Side-chain replacements in a minibinder against glutathione S-transferase

The target is a bacterial glutathione S-transferase: MAGFILYGTPGWGSALVEAQLDHYGLDYRFEKVGNLFKEPEARAKLENVNPLKQIPTLVLPDGQIMTESAAITLWLAQHTGRDDLVPGNGAPEQAAFLRWLIYLVANIYPTFTYVDDPSRFVSVEAAQAPFKAAVAAYRERLWHIVEEVAGAPWFLGERFSALDLYVGVMVHWTPRQAWFSANAPKLDAIANRAKALEALQPFWERNFPDA

The starting binder has 70 residues: SEEERKELLEQLYPVASAVDEKLAEENGPQYNIGKKEFVEELKKAIDPELLAFMEKLGMTFEDAYSFYFK

Predicted complex (target, then binder):
């Protein structure tokens, strides 16, 4: 029986999927693709699997290929029949979960993509640094909106969800967790609680070993 | 003191952020910057007055990494 294959780079977007695979106890093989930003070979390795050369890419047991971490999040919950990461039908938290999952992947996550090769948007080289600065400032404004709505102890209040894993991973990306400690204390606390989960300690060690 | 530590961290943050931005420019914004790599670059970027403040309060460069990334 074939398991899953997760293409990714430790600590990058594949961590969003890997945390869930580990949480569910699903069998998978991790295919490390290196630094997609700097290494042409990393992009080539993904070419036959994902034409956008982006991670995460998840190969399902039947050989189908999934991208988009939010789609994978929803699919894995249905696949497992579980509701401990994605609130199920009738759960009072379901609508908020869906809204904020999509908010993270449709608004915040793309700000990293805009600046990984800014020449796709801004051809004048001297303008690329100001563009990156504007995108970084925009990302911070988006995180402030998320902070305003975040609950405690978890994002959805008492109910733990995949949103807390998203926060736990994403605080490691720019502007890094020190910014959250100073500017987004609820999200900082959520991230620390998610990183303290005993069952996921091997996951955190593999993806953020120096943390 | 607690107040001095807060002041130190406020002064340290923009320097650490600039190092992060430099490394992210080269490697991507999701890049897992290692402790050794970050400390090496932070040592180059920090001015003598801030270094003296770190030394006064017993903050190591490894502590600066933990502050910024944890």
């Amino acid at each position: 029986m074939a398991g899953f294959i997760l293409y990714g780079t430790p600590g990058w977007g594949s961590a969003l999927v890997e945390a869930q695979l580990d949480h569910y106890g699903l069998d998978y093989r991790f295919e490390k693709v290196g630094n997609l930003f700097k290494e042409p070979e990393a992009r080539a390795k993904l070419e036959n699997v994902n034409p956008l050369k982006q991670i995460p890419t998840l190969v399902l047991p039947d050989g189908q290929i999934m991208t988009e971490s939010a789609a994978i999040t929803l699919w894995l919950a249905q696949h497992t029949g579980r509701d401990d990461l994605v609130p199920g039908n009738g759960a009072p938290e379901q609508a908020a979960f869906l809204r904020w999952l999509i908010y993270l992947v449709a608004n915040i996550y793309p700000t990293f993509t805009y600046v990984d090769d800014p020449s796709r948007f801004v051809s004048v080289e001297a303008a690329q640094a100001p563009f990156k600065a504007a995108v970084a400032a925009y990302r911070e404004r988006l995180w402030h909106i998320v902070e305003e709505v975040a609950g405690a102890p978890w994002f959805l209040g008492e109910r733990f969800s995949a949103l807390d894993l998203y926060v736990g991973v994403m605080v490691h990306w720019t502007p890094r967790q020190a910014w959250f400690s100073a500017n987004a204390p609820k999200l900082d606390a959520i991230a620390n609680r998610a990183k303290a989960l005993e069952a996921l300690q091997p996951f955190w060690e593999r993806n953020f070993p120096d943390a | 003191s607690e107040e001095e530590r807060k002041e130190l961290l406020e002064q340290l943050y923009p320097v650490a952020s600039a190092v992060d931005e430099k490394l992210a420019e080269e490697n991507g914004p999701q890049y897992n910057i290692g402790k050794k790599e970050f400390v090496e670059e932070l040592k180059k970027a920090i001015d003598p007055e801030l270094l003296a403040f770190m030394e006064k309060l017993g903050m190591t460069f490894e502590d600066a990494y933990s502050f910024y990334f944890k």

All structures and binding outcomes here are computed predictions, with no experiment behind them.

The interaction made by the E25Y/F69P mutant is predicted to lose a great deal of strength against the starting design. In the starting binder, Glu25 in helix 1 forms a salt bridge with target Lys132, and Phe69 in helix 4 rests against target Arg176. The mutant cannot be placed reliably on the target. Proline may disrupt helix 4, but its effect is not separable from that of E25Y. The start remains the incumbent.

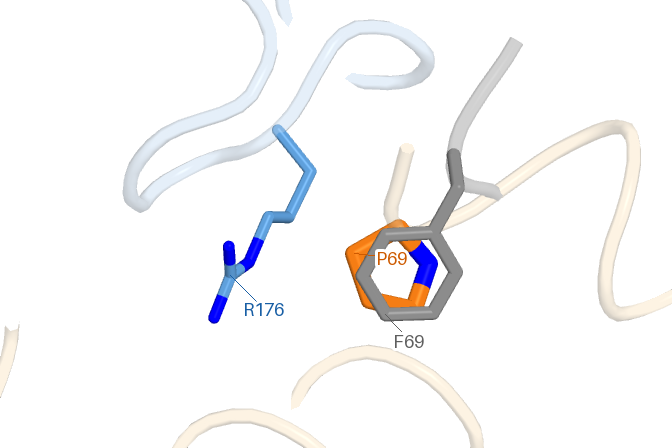
F69P laid onto the earlier design's pose near target Arg176, with the old side chain gray, the new one orange and the target's residues blue. The close-ups each come from a single predicted structure, whose polar contacts are dashed; the text counts only contacts that most of the models share.

The N27D mutant is modelled to engage the target about as strongly as the incumbent. Binder Asn27, in helix 1, hydrogen-bonds to target Asn35 and Lys38, whereas aspartate only grazes them. Either those bonds contribute little, or new packing between binder Gln30 and target Phe112 compensates. Asn27 stays.

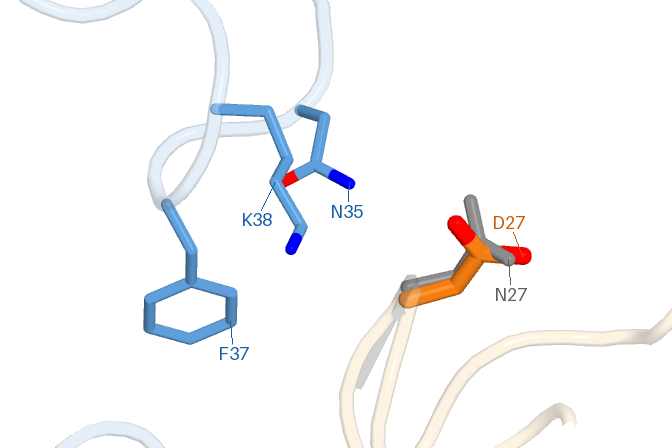
N27D with target Asn35, Phe37 and Lys38.

Following Y31F, the target is expected to be bound better than by the incumbent. This binder loop residue keeps its backbone hydrogen bond to target Arg176 and now also lies against target Trp12. Dropping the hydroxyl plausibly helps the ring settle beside a largely nonpolar indole. Nearby contacts shift too, with binder Pro29 leaving target Phe112 and Thr174 for Asp116. Y31F is carried forward.

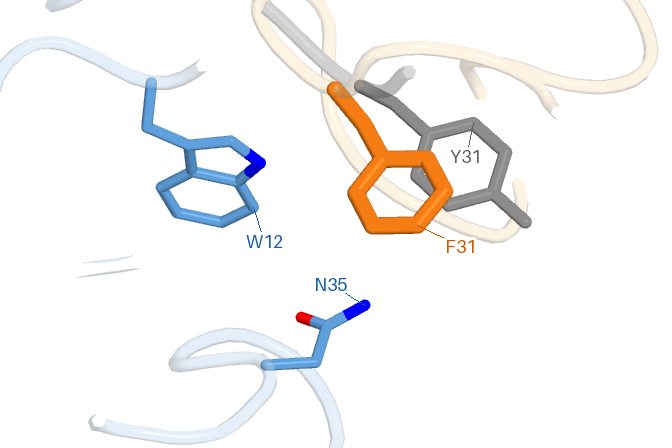
Y31F with target Trp12 and Asn35.

The predicted interaction of the A24Q/K70N mutant gains strength over the incumbent. In binder helix 1, Ala24 has no lasting contact, while the longer, polar glutamine hydrogen-bonds to target Thr174. At the binder's C-terminus, Lys70 contacts target Gln177, Ser181, Asp188 and Lys195, and asparagine trades these for packing against target Ala211. The pair thus comes out ahead despite losing a salt bridge to Asp188. Both replacements are kept, though neither can claim the credit alone.

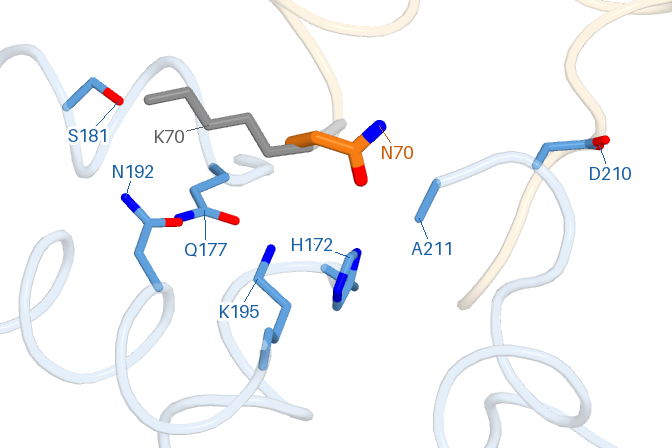
K70N with target His172, Gln177, Ser181, Asn192, Lys195, Asp210 and Ala211.

The F31Y/N70K mutant is computed to engage the target less strongly than the incumbent. Binder Phe31 sits among target Trp12, Phe112 and Trp173, but tyrosine only skims Trp12 and loses the backbone bond to target Arg176. The restored binder Lys70 makes only glancing contacts, without its earlier salt bridge. A hydroxyl may suit that aromatic patch poorly, although either replacement could be responsible. Neither is retained.

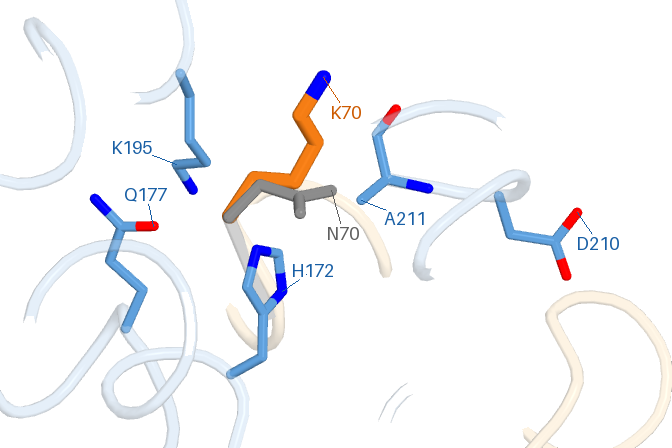
N70K with target His172, Gln177, Lys195, Asp210 and Ala211.

With G34S/F67L, the target is predicted to be bound worse than by the incumbent. Binder loop position 34 hardly reaches target Asp210 as either glycine or serine. In helix 4, binder Phe67 covers target Ala178, and leucine almost loses touch with it. That lost packing is the more visible explanation, though replacing a flexible glycine could also strain the loop. The incumbent stands.

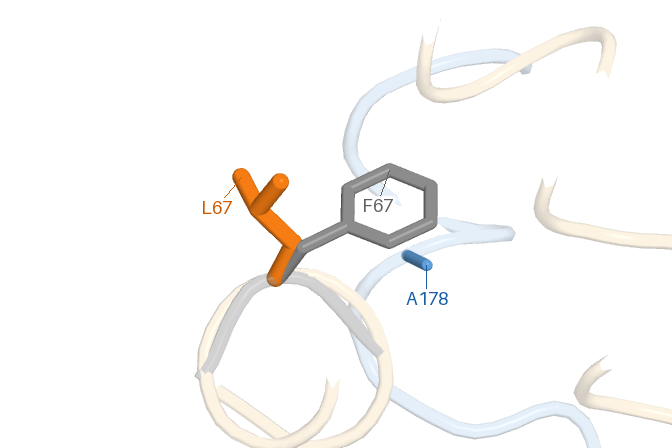
F67L with target Ala178.

The modelled interaction of the F67W mutant gains strength over the incumbent. Tryptophan keeps the contact with target Ala178, binder Tyr68 now packs there as well, and binder Asn32 gains a hydrogen bond to the backbone of target Pro10. Alanine presents only a methyl group, so a broader ring may cover it and the surrounding surface more fully. F67W joins the incumbent.

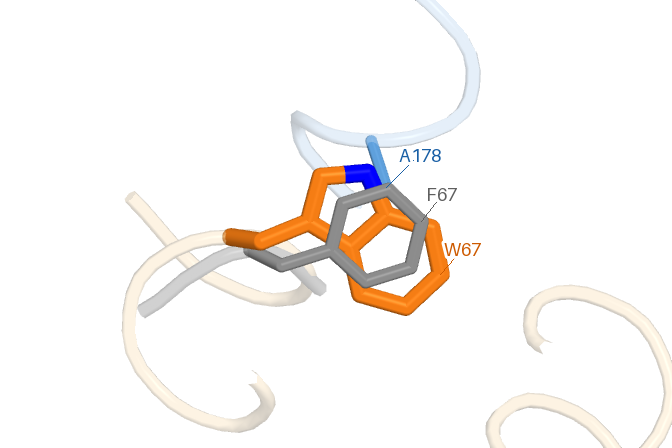
F67W with target Ala178.

The Q24M/F31Y mutant is predicted to engage the target about as strongly as the incumbent. In the incumbent's current model, binder Gln24 and Phe31 touch the target only lightly. Methionine settles against target Thr174, while tyrosine merely brushes target Arg176. The new packing might offset a cost from the hydroxyl, or position 31 may matter less in this pose. Gln24 and Phe31 remain.

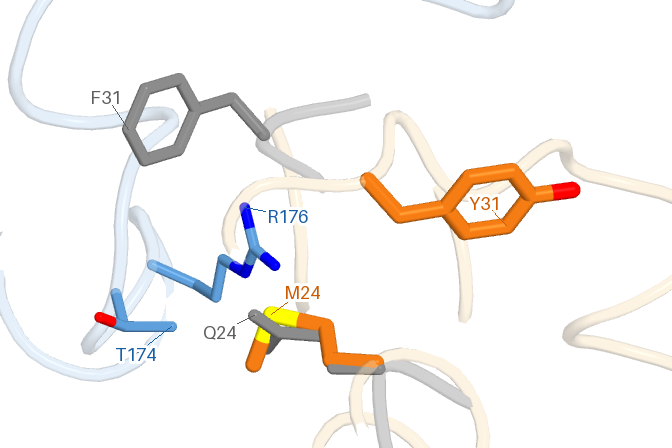
F31Y and Q24M with target Thr174 and Arg176, the old binder laid onto the new pose.

Following W67L, the target is expected to be bound far worse than by the incumbent. Leucine scarcely reaches target Ala178, and binder Tyr68 loses its packing there too. A new hydrogen bond from binder Asn70 to target His172 does not make up the difference. This single replacement suggests that being hydrophobic is not enough at position 67, and that a large, flat ring matters. Trp67 stays.

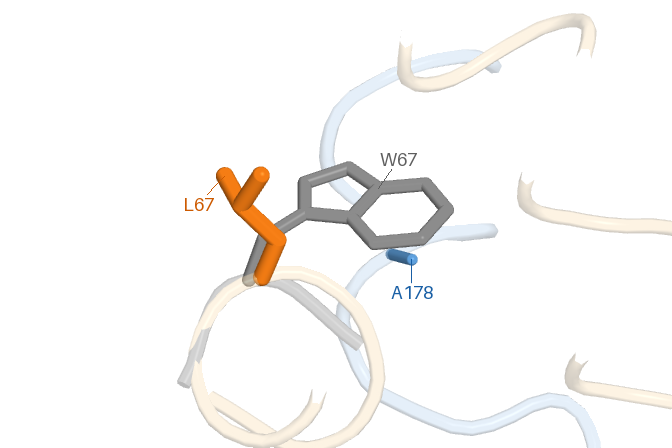
W67L with target Ala178.

The computed interaction of the P29N mutant roughly keeps the strength of the incumbent. Binder Pro29, in the loop, leans on target Phe37 and Asp116. Asparagine gives up Phe37 but stays against Asp116 and hydrogen-bonds to its backbone. This looks like an even exchange of nonpolar contact for polar contact, and Pro29 is retained.

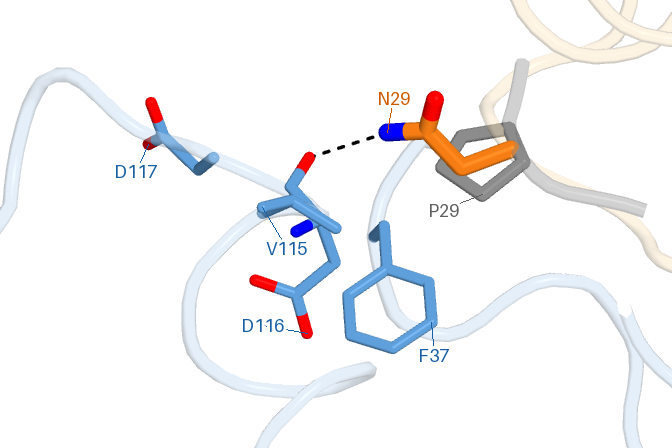
P29N with target Phe37, Val115, Asp116 and Asp117.

The F31Y/W67Y mutant is modelled to engage the target less strongly than the incumbent. Binder position 31 goes from light contact with target Trp12 and Arg176 to nothing persistent. Binder Tyr67 still rests on target Ala178, but its neighbor Tyr68 no longer packs there. The result fits a preference for phenylalanine at 31 and the larger ring at 67, without showing how the cost divides. Both replacements are dropped.

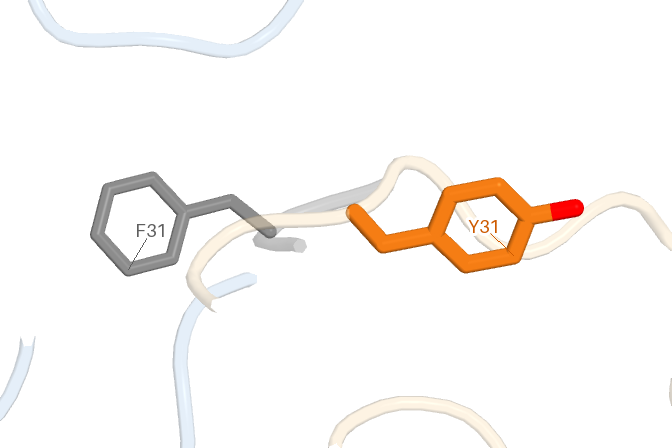
F31Y, the old binder laid onto the new pose, with no target residue close enough to be drawn.

With Q30W/N70F, the target is predicted to be bound better than by the incumbent. Binder Gln30 has no stable contact at this stage, whereas tryptophan nestles among target Trp12, Phe112 and Trp173. It also hydrogen-bonds to target Asp116 and, through its backbone, to Trp12. An indole seems well suited here, offering a broad face to the rings and an NH to the acid.

At the binder's terminus, Phe70 keeps the backbone bond that Asn70 makes to target Lys195 and adds packing against target His172, Asp210 and Ala211. Binder Tyr65 gains a hydrogen bond to Asp210, while binder Tyr68 loses its packing on target Ala178. Either replacement could drive the gain, and both are carried forward.

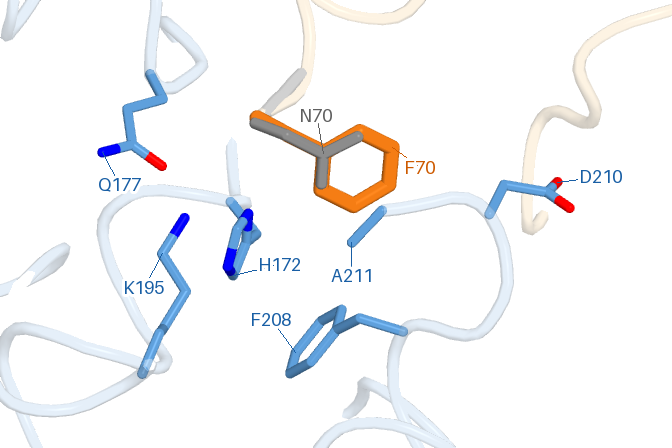
N70F with target His172, Gln177, Lys195, Phe208, Asp210 and Ala211.

The predicted interaction of the E25D/F69I mutant loses strength against the incumbent. Binder Asp25 forms a salt bridge with target Lys132 that Glu25 no longer makes. Binder Ile69, like phenylalanine, lies against target Arg176 and bonds through its backbone to target His172. These contacts do not explain the decline, though binder Trp30 losing its hydrogen bond to target Asp116 may contribute. The incumbent is unchanged.

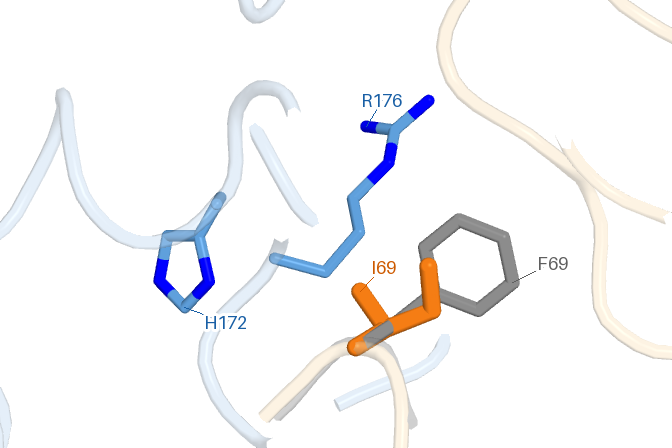
F69I with target His172 and Arg176.

The W30K/W67M mutant is computed to engage the target far less strongly than the incumbent. Of the network around binder Trp30, lysine retains only a faint touch on target Trp12, and binder Met67 hardly meets target Ala178. Flexible chains probably cannot replace the indole surfaces, and lysine's charge would be costly to bury. The two effects are not separated here, and both tryptophans stay.

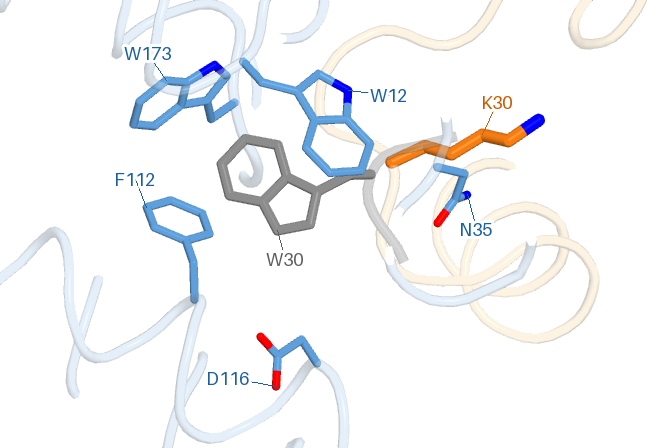
W30K with target Trp12, Asn35, Phe112, Asp116 and Trp173.

Following P29D/Y65L, the target is expected to be bound far worse than by the incumbent. No reliable pose emerges, so only the old contacts offer clues. Binder Pro29 sits against target Phe37 and Asp116, where aspartate could meet charge repulsion. Binder Tyr65, in helix 4, packs against and hydrogen-bonds to target Asp210, and leucine has no hydroxyl to offer. Either could account for the loss, and neither is kept.

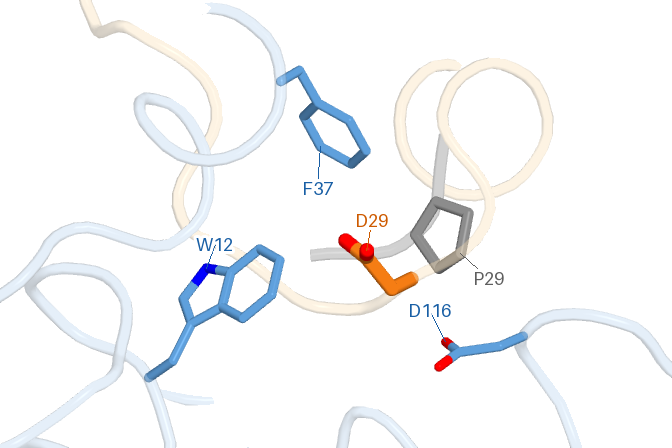
P29D with target Trp12, Phe37 and Asp116.

The best design overall carries A24Q/Q30W/Y31F/F67W/K70F. Its interface is modelled with confidence, and it is predicted to bind far better than the start: SEEERKELLEQLYPVASAVDEKLQEENGPWFNIGKKEFVEELKKAIDPELLAFMEKLGMTFEDAYSWYFF

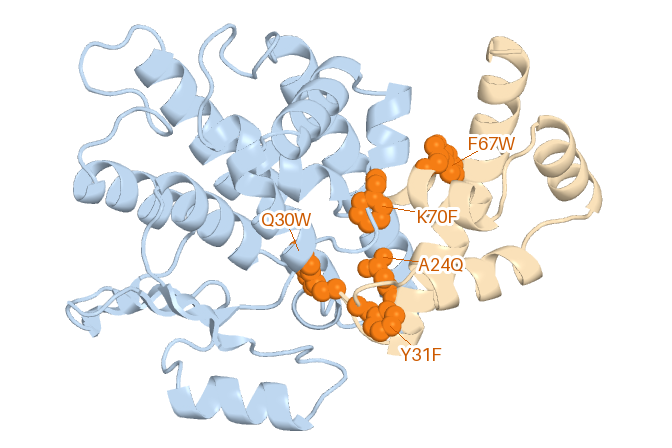
The whole final complex, with the target pale blue, the binder pale orange and the side chains that differ from the start as orange spheres.

The predictions favor aromatic side chains in two parts of the binder. In the loop after helix 1, they favor Trp30 against the target's Trp12, Phe112 and Trp173, with a hydrogen bond to target Asp116. Phenylalanine is generally preferred to tyrosine at binder position 31, although it is not a main contact in the final model. Position 29 accepts proline or neutral asparagine.

Around binder helix 4, the clearest preference is at position 67, where tryptophan over target Ala178 beats phenylalanine and far outdoes leucine. The favored binder also places Tyr65 on target Asp210, Tyr68 and Phe69 on target Arg176, and Phe70 against target His172, Asp210 and Ala211, though the gain with Phe70 is seen only together with Trp30. From helix 1, binder Tyr13 meets target Pro175, Ala178 and Trp179, and binder Asp20 pairs with Arg176, but neither is tested by replacement.

The predictions argue most directly against leucine at binder position 67. On the evidence of paired replacements only, they also discourage lysine at 30, methionine at 67, aspartate at 29, leucine at 65, and proline or isoleucine at 69. An extra salt bridge or hydrogen bond does not reliably improve predicted binding to this target, and broad aromatic packing is the better guide.